# Mutating a nanobody against a Streptomycetaceae cold-shock protein

A tryptophan on the surface of a β-sheet was the most distinctive residue of the site on this target, a cold-shock protein from Streptomycetaceae. It shared that surface with several phenylalanines, bordered by charged side chains.

Target sequence: MSYDNKAEGQVKWFNSEKGFGFIAQDSEPDKPLPDVFVHYSAIIVEPGKYRELVDGQRVRFLITRGQKGLQAEEVEPLSKPVQGAHHRH

Starting nanobody: EVQLVESGGGLVQPGGSLRLSCAASGRTSSIKIMAWFRQAPGQEREFVAGIRWSDGSTLYADSVRGRFTNSRDNSKNTLYLQMNSLRAEDTAVYYCAATKYDFPLSFNSVEPYEYWGQGTLVTVSS

The two are predicted to dock like this:
């Protein structure tokens, strides 16, 4: 039920130091959709994992509409672009 | 580092006009978006107008659309706000803001804006 109402897209950019970025929504060619703001606190992570995203990462999320614009909630990473602890900065 | 310096504020009668300027200096080549915000006493900073630096596309808050015009001079890294038909409710400190991040101009929150000027006071009073 909840998956039927969620959007999907790719992270356009995410600044790990500042903890926010924007997601480009998947859209039909004739119906472009606006980018959606994501704050790190909205990212769903497994215990022990960092609350961060990387450019191009696929995500599933809810959209909240407020006066300041669209914001992502319950952001679920759908791909894992980095491998374990060995692939840290 | 980017520095922003606003100028052009002052006292004007209702129906009058002012032109604000915001000169950007420093590492300005990274700027993607510039915007004007304003803050009246006791209020939060309110989006007024934004411009995408690459193509000059602009968006205005509903409260100023048709009265204010955003424009730029790329050769001087300067953003202008032409304010016409001024009203008492336009009284505020006007701030110039800039960022290296690209995002929809309709996202009119302060969070993505990295650099801010010190502000210039506009008073509209009889």

All structures were computed, and every gain or loss in binding was a prediction that no experiment checked. Residues were numbered sequentially along each chain, without an antibody numbering scheme.

The starting binder engaged the target through CDR3. Its Y101 and D102 met target W13, its F103 and P104 rested on target F22, and its F107, N108 and S109 lay against target K68. Each step mutated the running best, initially this design.

## 1. S109G

With S109G in CDR3, predicted affinity rose, and the variant became the running best. Serine had rested against target K68, which glycine only grazed. Binder N108 now packed against that lysine, and binder E111 against target F37, suggesting that removing the side chain let its neighbours settle closer.

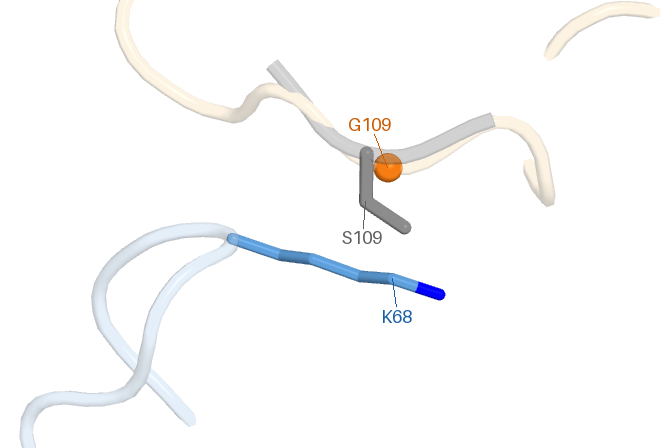
S109G beside target K68, with the old side chain in gray, the new residue in orange and the target in blue. Dashes in these pictures mark polar contacts in a single prediction; some don't hold up in repeat predictions, and the text doesn't count them.

## 2. F107L

F107L was predicted to impair binding severely and was discarded. The phenylalanine had lain against target F22, F37 and K68, whereas the leucine variant could not be placed reliably. A branched aliphatic side chain was probably a poor substitute for a flat ring on this aromatic patch.

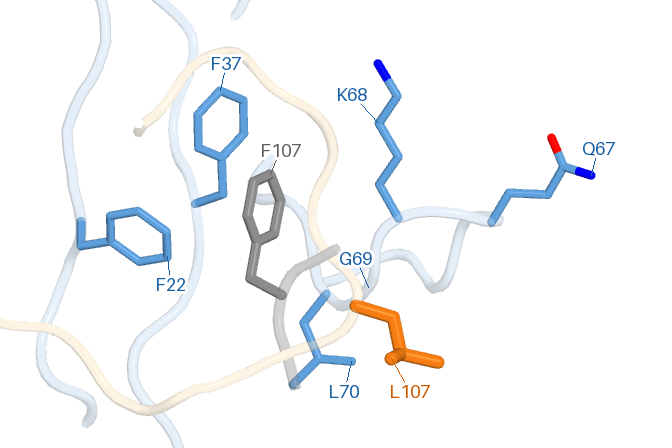
F107L laid onto the earlier design's pose, near target F22, F37 and K68.

## 3. F103Q

After F103Q, the modelled interaction got weaker, so phenylalanine stayed. Both side chains touched target F22, and the contacts alone did not explain the loss. A polar amide may have been a poorer partner for that hydrophobic ring.

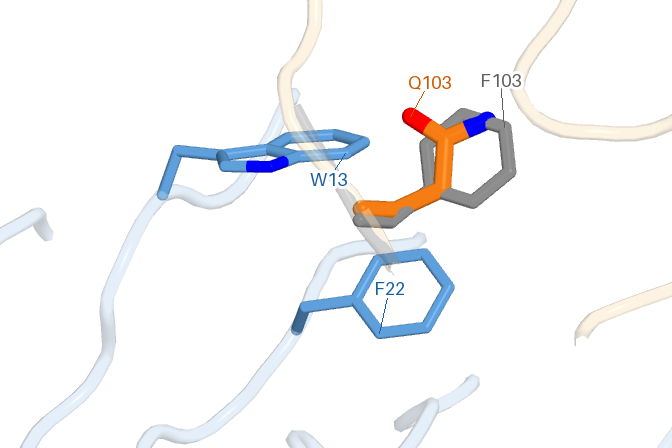
F103Q with target W13 and F22.

## 4. N108D

N108D was predicted to destabilize the complex greatly and was dropped. Asparagine had packed against target K68, with a hydrogen bond joining their backbones, but the aspartate variant had no dependable binding geometry. The two side chains are similar in shape, so the added charge was a likely cause, despite the nearby lysine.

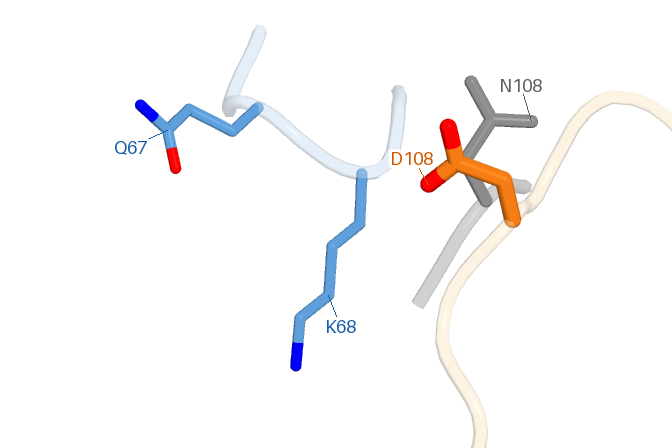
N108D beside target Q67 and K68.

## 5. F107E and N108E

When F107E and N108E were combined, predicted affinity fell sharply, and neither was kept. The glutamates replaced the ring covering target F22 and F37 and the amide beside target K68, leaving the binder's placement uncertain. Burying charge on a hydrophobic surface is costly, although the two effects could not be separated.

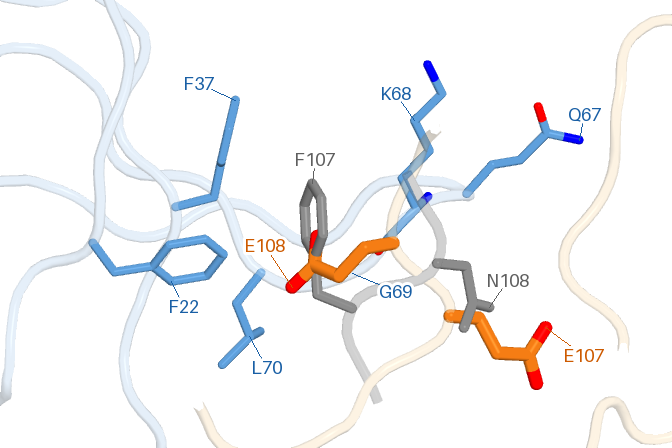
F107E and N108E superimposed on the earlier pose, with target F22, F37 and K68.

## 6. P104G

P104G left predicted affinity about the same, and the running best stood. Proline's packing on target F22 and D35 disappeared, as did a backbone hydrogen bond from binder D102 to target W13. New hydrogen bonds, from binder D102 to target K12 and from binder S106 to the backbone of target D35, may have compensated.

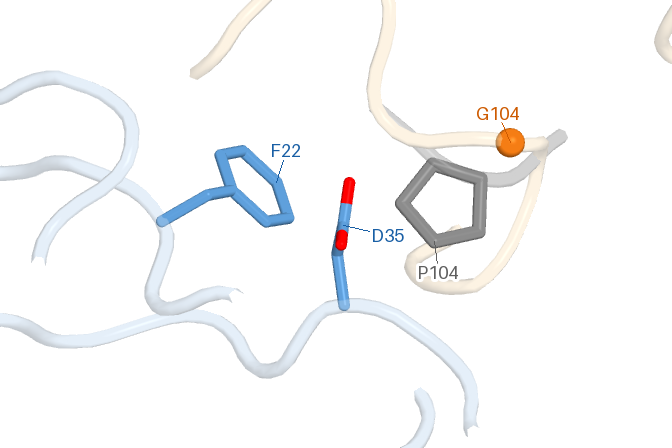
P104G with target F22 and D35.

## 7. F107Y and N108Q

Together, F107Y and N108Q were predicted to improve binding, and both were carried forward. Tyrosine preserved the packing on target F22, F37 and K68, and glutamine preserved the backbone hydrogen bond to that lysine. Some packing was lost, between binder position 108 and target K68 and between binder Y101 and target N15. The contacts did not account for the gain, and neither mutation could be credited alone.

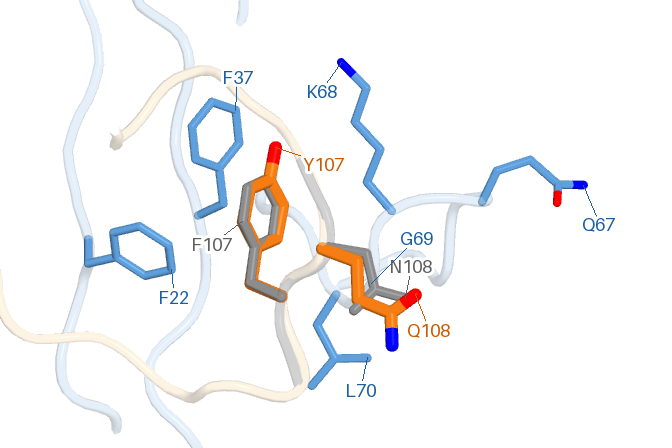
F107Y and N108Q near target F22, F37 and K68.

## 8. S106V and G109L

The pair S106V and G109L made the modelled interaction much weaker and was rejected. Both original residues had only brushed the target loop around K68, and the variant gave no trustworthy pose. Bulkier hydrophobic side chains may have crowded that loop or reshaped CDR3.

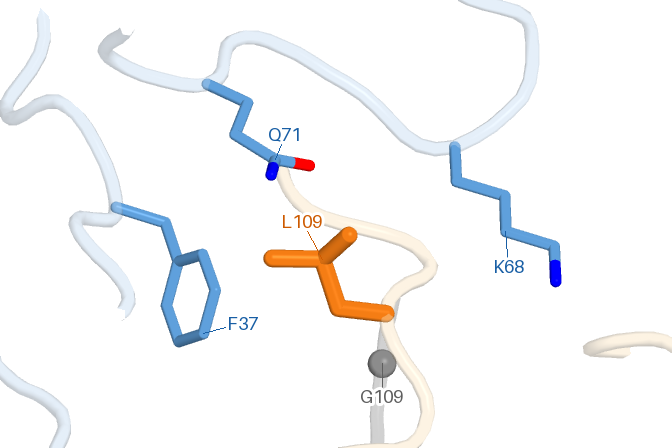
G109L with target F37, K68 and Q71.

## 9. Y101F and E111L

With Y101F and E111L, predicted affinity fell, so both were set aside. Phenylalanine still lay on target W13 but lacked the hydroxyl to hydrogen-bond with target N15. Leucine kept glutamate's contacts with target F20 and F37 and reached target F22, but gave up the salt bridge to target K68. The loss could not be assigned to either mutation.

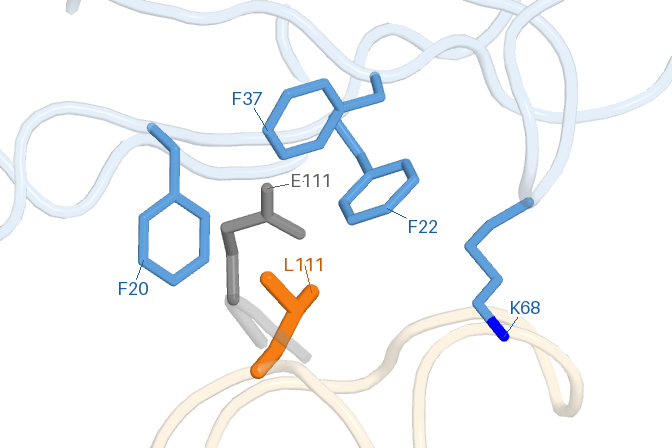
E111L among target F20, F22, F37 and K68.

## 10. P104T

P104T was predicted to stabilize the complex and entered the running best. Proline had touched target F22 and D35. Threonine instead lay against target P34 and D35 and hydrogen-bonded to the aspartate, offering a backbone NH and a hydroxyl that proline lacks. Binder S106 also bonded to the backbones of target D35 and L70.

This network plausibly outweighed two changes at target K12, which lost its salt bridge with binder D102 and came close to the positive charge of binder R52.

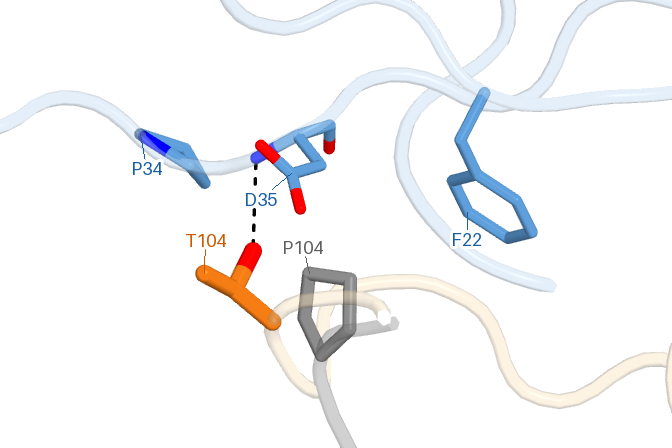
P104T beside target F22, P34 and D35.

## 11. R52G

R52G, in CDR2, was predicted to impair binding and was not retained. Glycine made no lasting target contact, the like-charge pairing with target K12 vanished, and binder D102 regained its salt bridge. These apparently favorable changes did not explain the result. Arginine may have helped support the binder's loops.

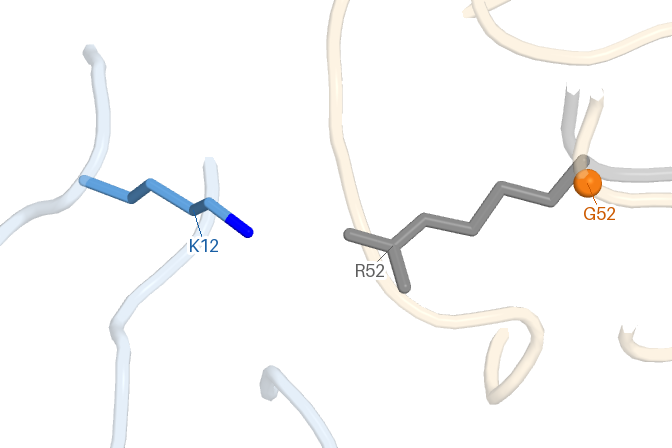
R52G with target K12.

## 12. Y107R

Following Y107R, the modelled interaction got weaker, and tyrosine was kept. Arginine still touched target F37 and K68 and formed a hydrogen bond to target Q71. However, it lost target F22 and brought a positive charge near the lysine, either of which could have been costly.

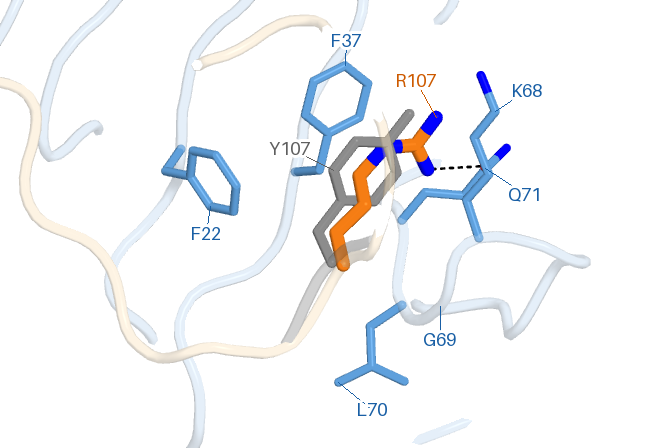
Y107R near target F22, F37, K68 and Q71.

## 13. F103T

F103T lowered predicted affinity and was discarded. Threonine maintained contact with target F22 and D35 and added a hydrogen bond to the latter, while binder S106 lost its backbone bond with target L70. As with glutamine, a polar side chain seemed unable to replace the ring's broad hydrophobic surface.

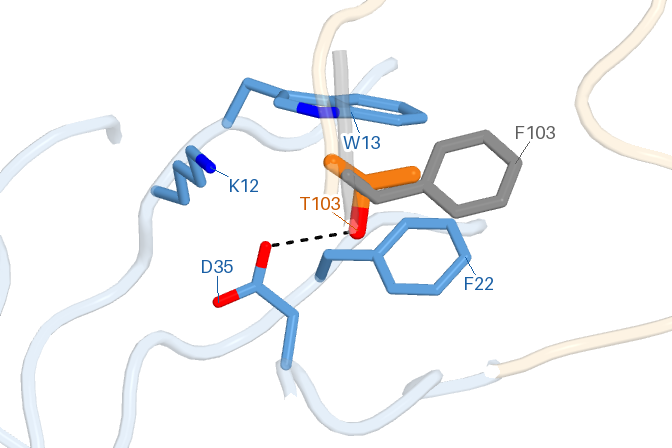
F103T with target K12, W13, F22 and D35.

## 14. Y107W and G109Q

Y107W with G109Q was predicted to destabilize the complex markedly, leaving the running best unchanged. Tryptophan held none of tyrosine's contacts steadily. Glutamine, where glycine had scarcely met the target, lay against target F37 and K68 and bonded to the backbones of target K68 and L70. Binder S106 lost its own bond to that leucine. The larger ring may not have fitted, or glutamine may have displaced it.

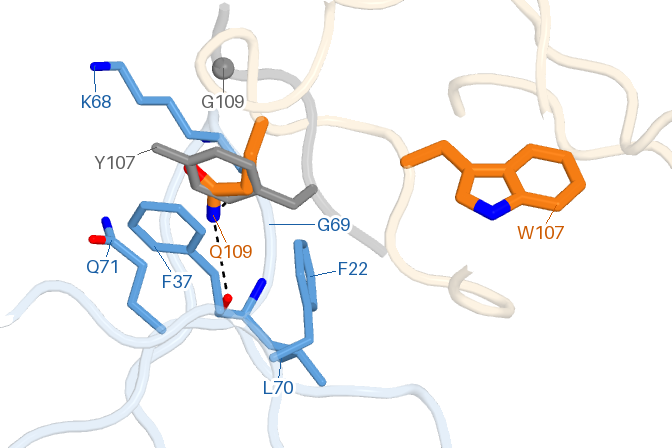
Y107W and G109Q near target F22, F37, K68 and L70.

## 15. T104V and S106N

After T104V and S106N, predicted affinity fell steeply, and both were dropped. Valine, shaped like threonine but without its hydroxyl, lost the contact with target P34 and the bond to the backbone of target D35. Asparagine kept serine's bond to target D35 but not the one to target L70. The thinner hydrogen-bond network probably contributed, though neither mutation was tested alone.

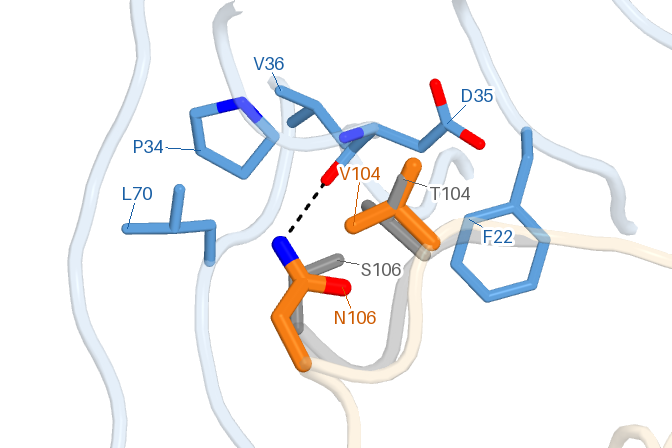
T104V and S106N with target P34, D35 and L70.

## 16. Y101N

Y101N made little difference to the modelled interaction and was not adopted. Asparagine still met target W13 but did not reproduce the hydrogen bond to target N15. Neither that bond nor a ring at this position appeared essential.

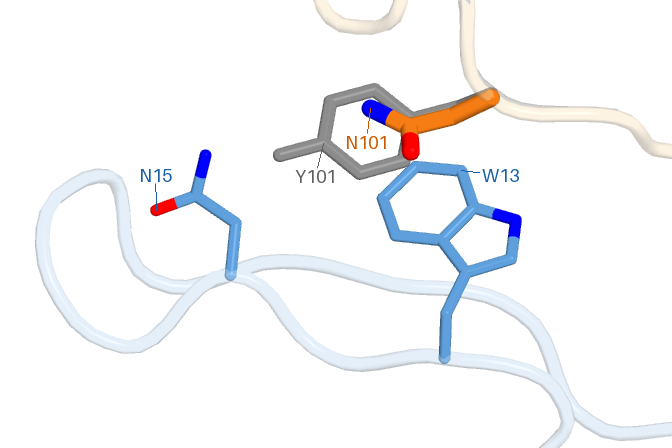
Y101N beside target W13 and N15.

## 17. E111M

With E111M, predicted affinity held roughly steady, and glutamate remained. Methionine stayed on target F20 and F37, lost the salt bridge to target K68 and reached target H39, while binder P112 gained contact with target F20. The extra packing may have offset the lost charge pair.

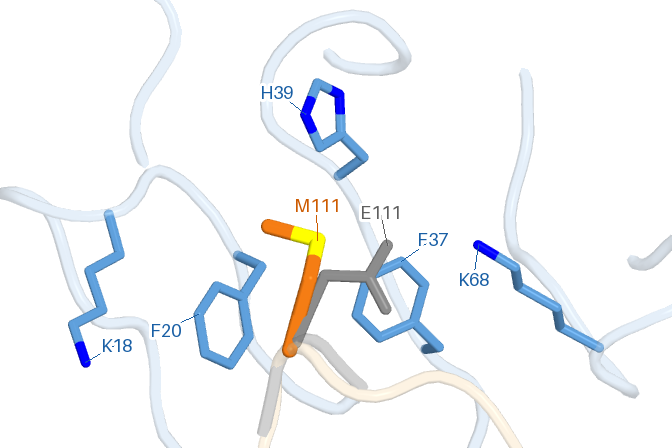
E111M among target F20, F37, H39 and K68.

## 18. F103L and T104I

F103L plus T104I was predicted to impair binding greatly and was rejected. Leucine kept contact with target F22 but not D35. Isoleucine, like valine, lost target P34 and the bond to the backbone of target D35. Binder S106 again lost its bond with target L70, and binder Y107 left target Q71. The missing hydroxyl was a plausible cause, but so was the missing ring.

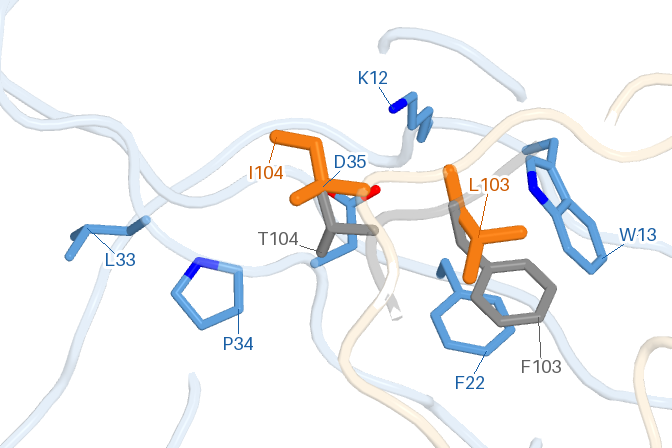
F103L and T104I near target W13, F22, P34 and D35.

## The final design

The overall best came from step 10 and carried P104T, F107Y, N108Q and S109G. Its predicted affinity was far above that of the starting nanobody, and its interface was modelled with confidence.

Final sequence: EVQLVESGGGLVQPGGSLRLSCAASGRTSSIKIMAWFRQAPGQEREFVAGIRWSDGSTLYADSVRGRFTNSRDNSKNTLYLQMNSLRAEDTAVYYCAATKYDFTLSYQGVEPYEYWGQGTLVTVSS

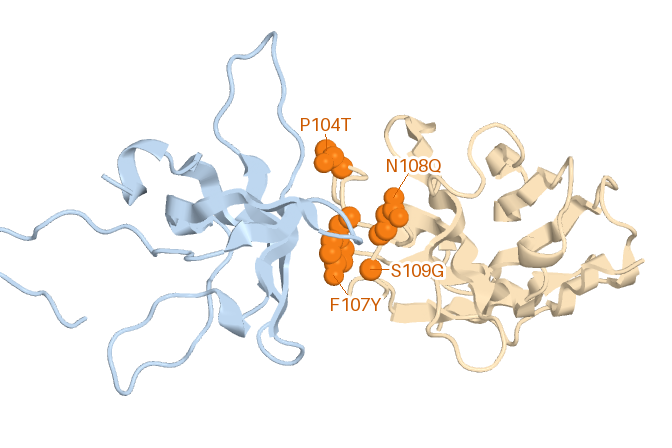
The whole final complex, with the target in pale blue, the binder in pale orange and the side chains that differ from the start as orange spheres.

## What the target favored

The predictions favored a CDR3 that covered the target's phenylalanines and hydrogen-bonded to the adjoining backbone. Binder position 103 did best with phenylalanine against target F22, and position 107 with tyrosine or phenylalanine across target F22 and F37. Threonine at binder position 104 and serine at 106 supplied bonds to target D35 and L70. A neutral amide at binder position 108 and glycine at 109 suited the loop around target K68.

Binder positions 101 and 111 were more permissive, accepting asparagine and methionine respectively. The predictions argued against polar replacements at 103, leucine or charge at 107, acids at 108 and glycine at 52. Valine or isoleucine at 104, larger residues at 106 and 109, and tryptophan at 107 were also disfavored, although each was seen only in a double mutant.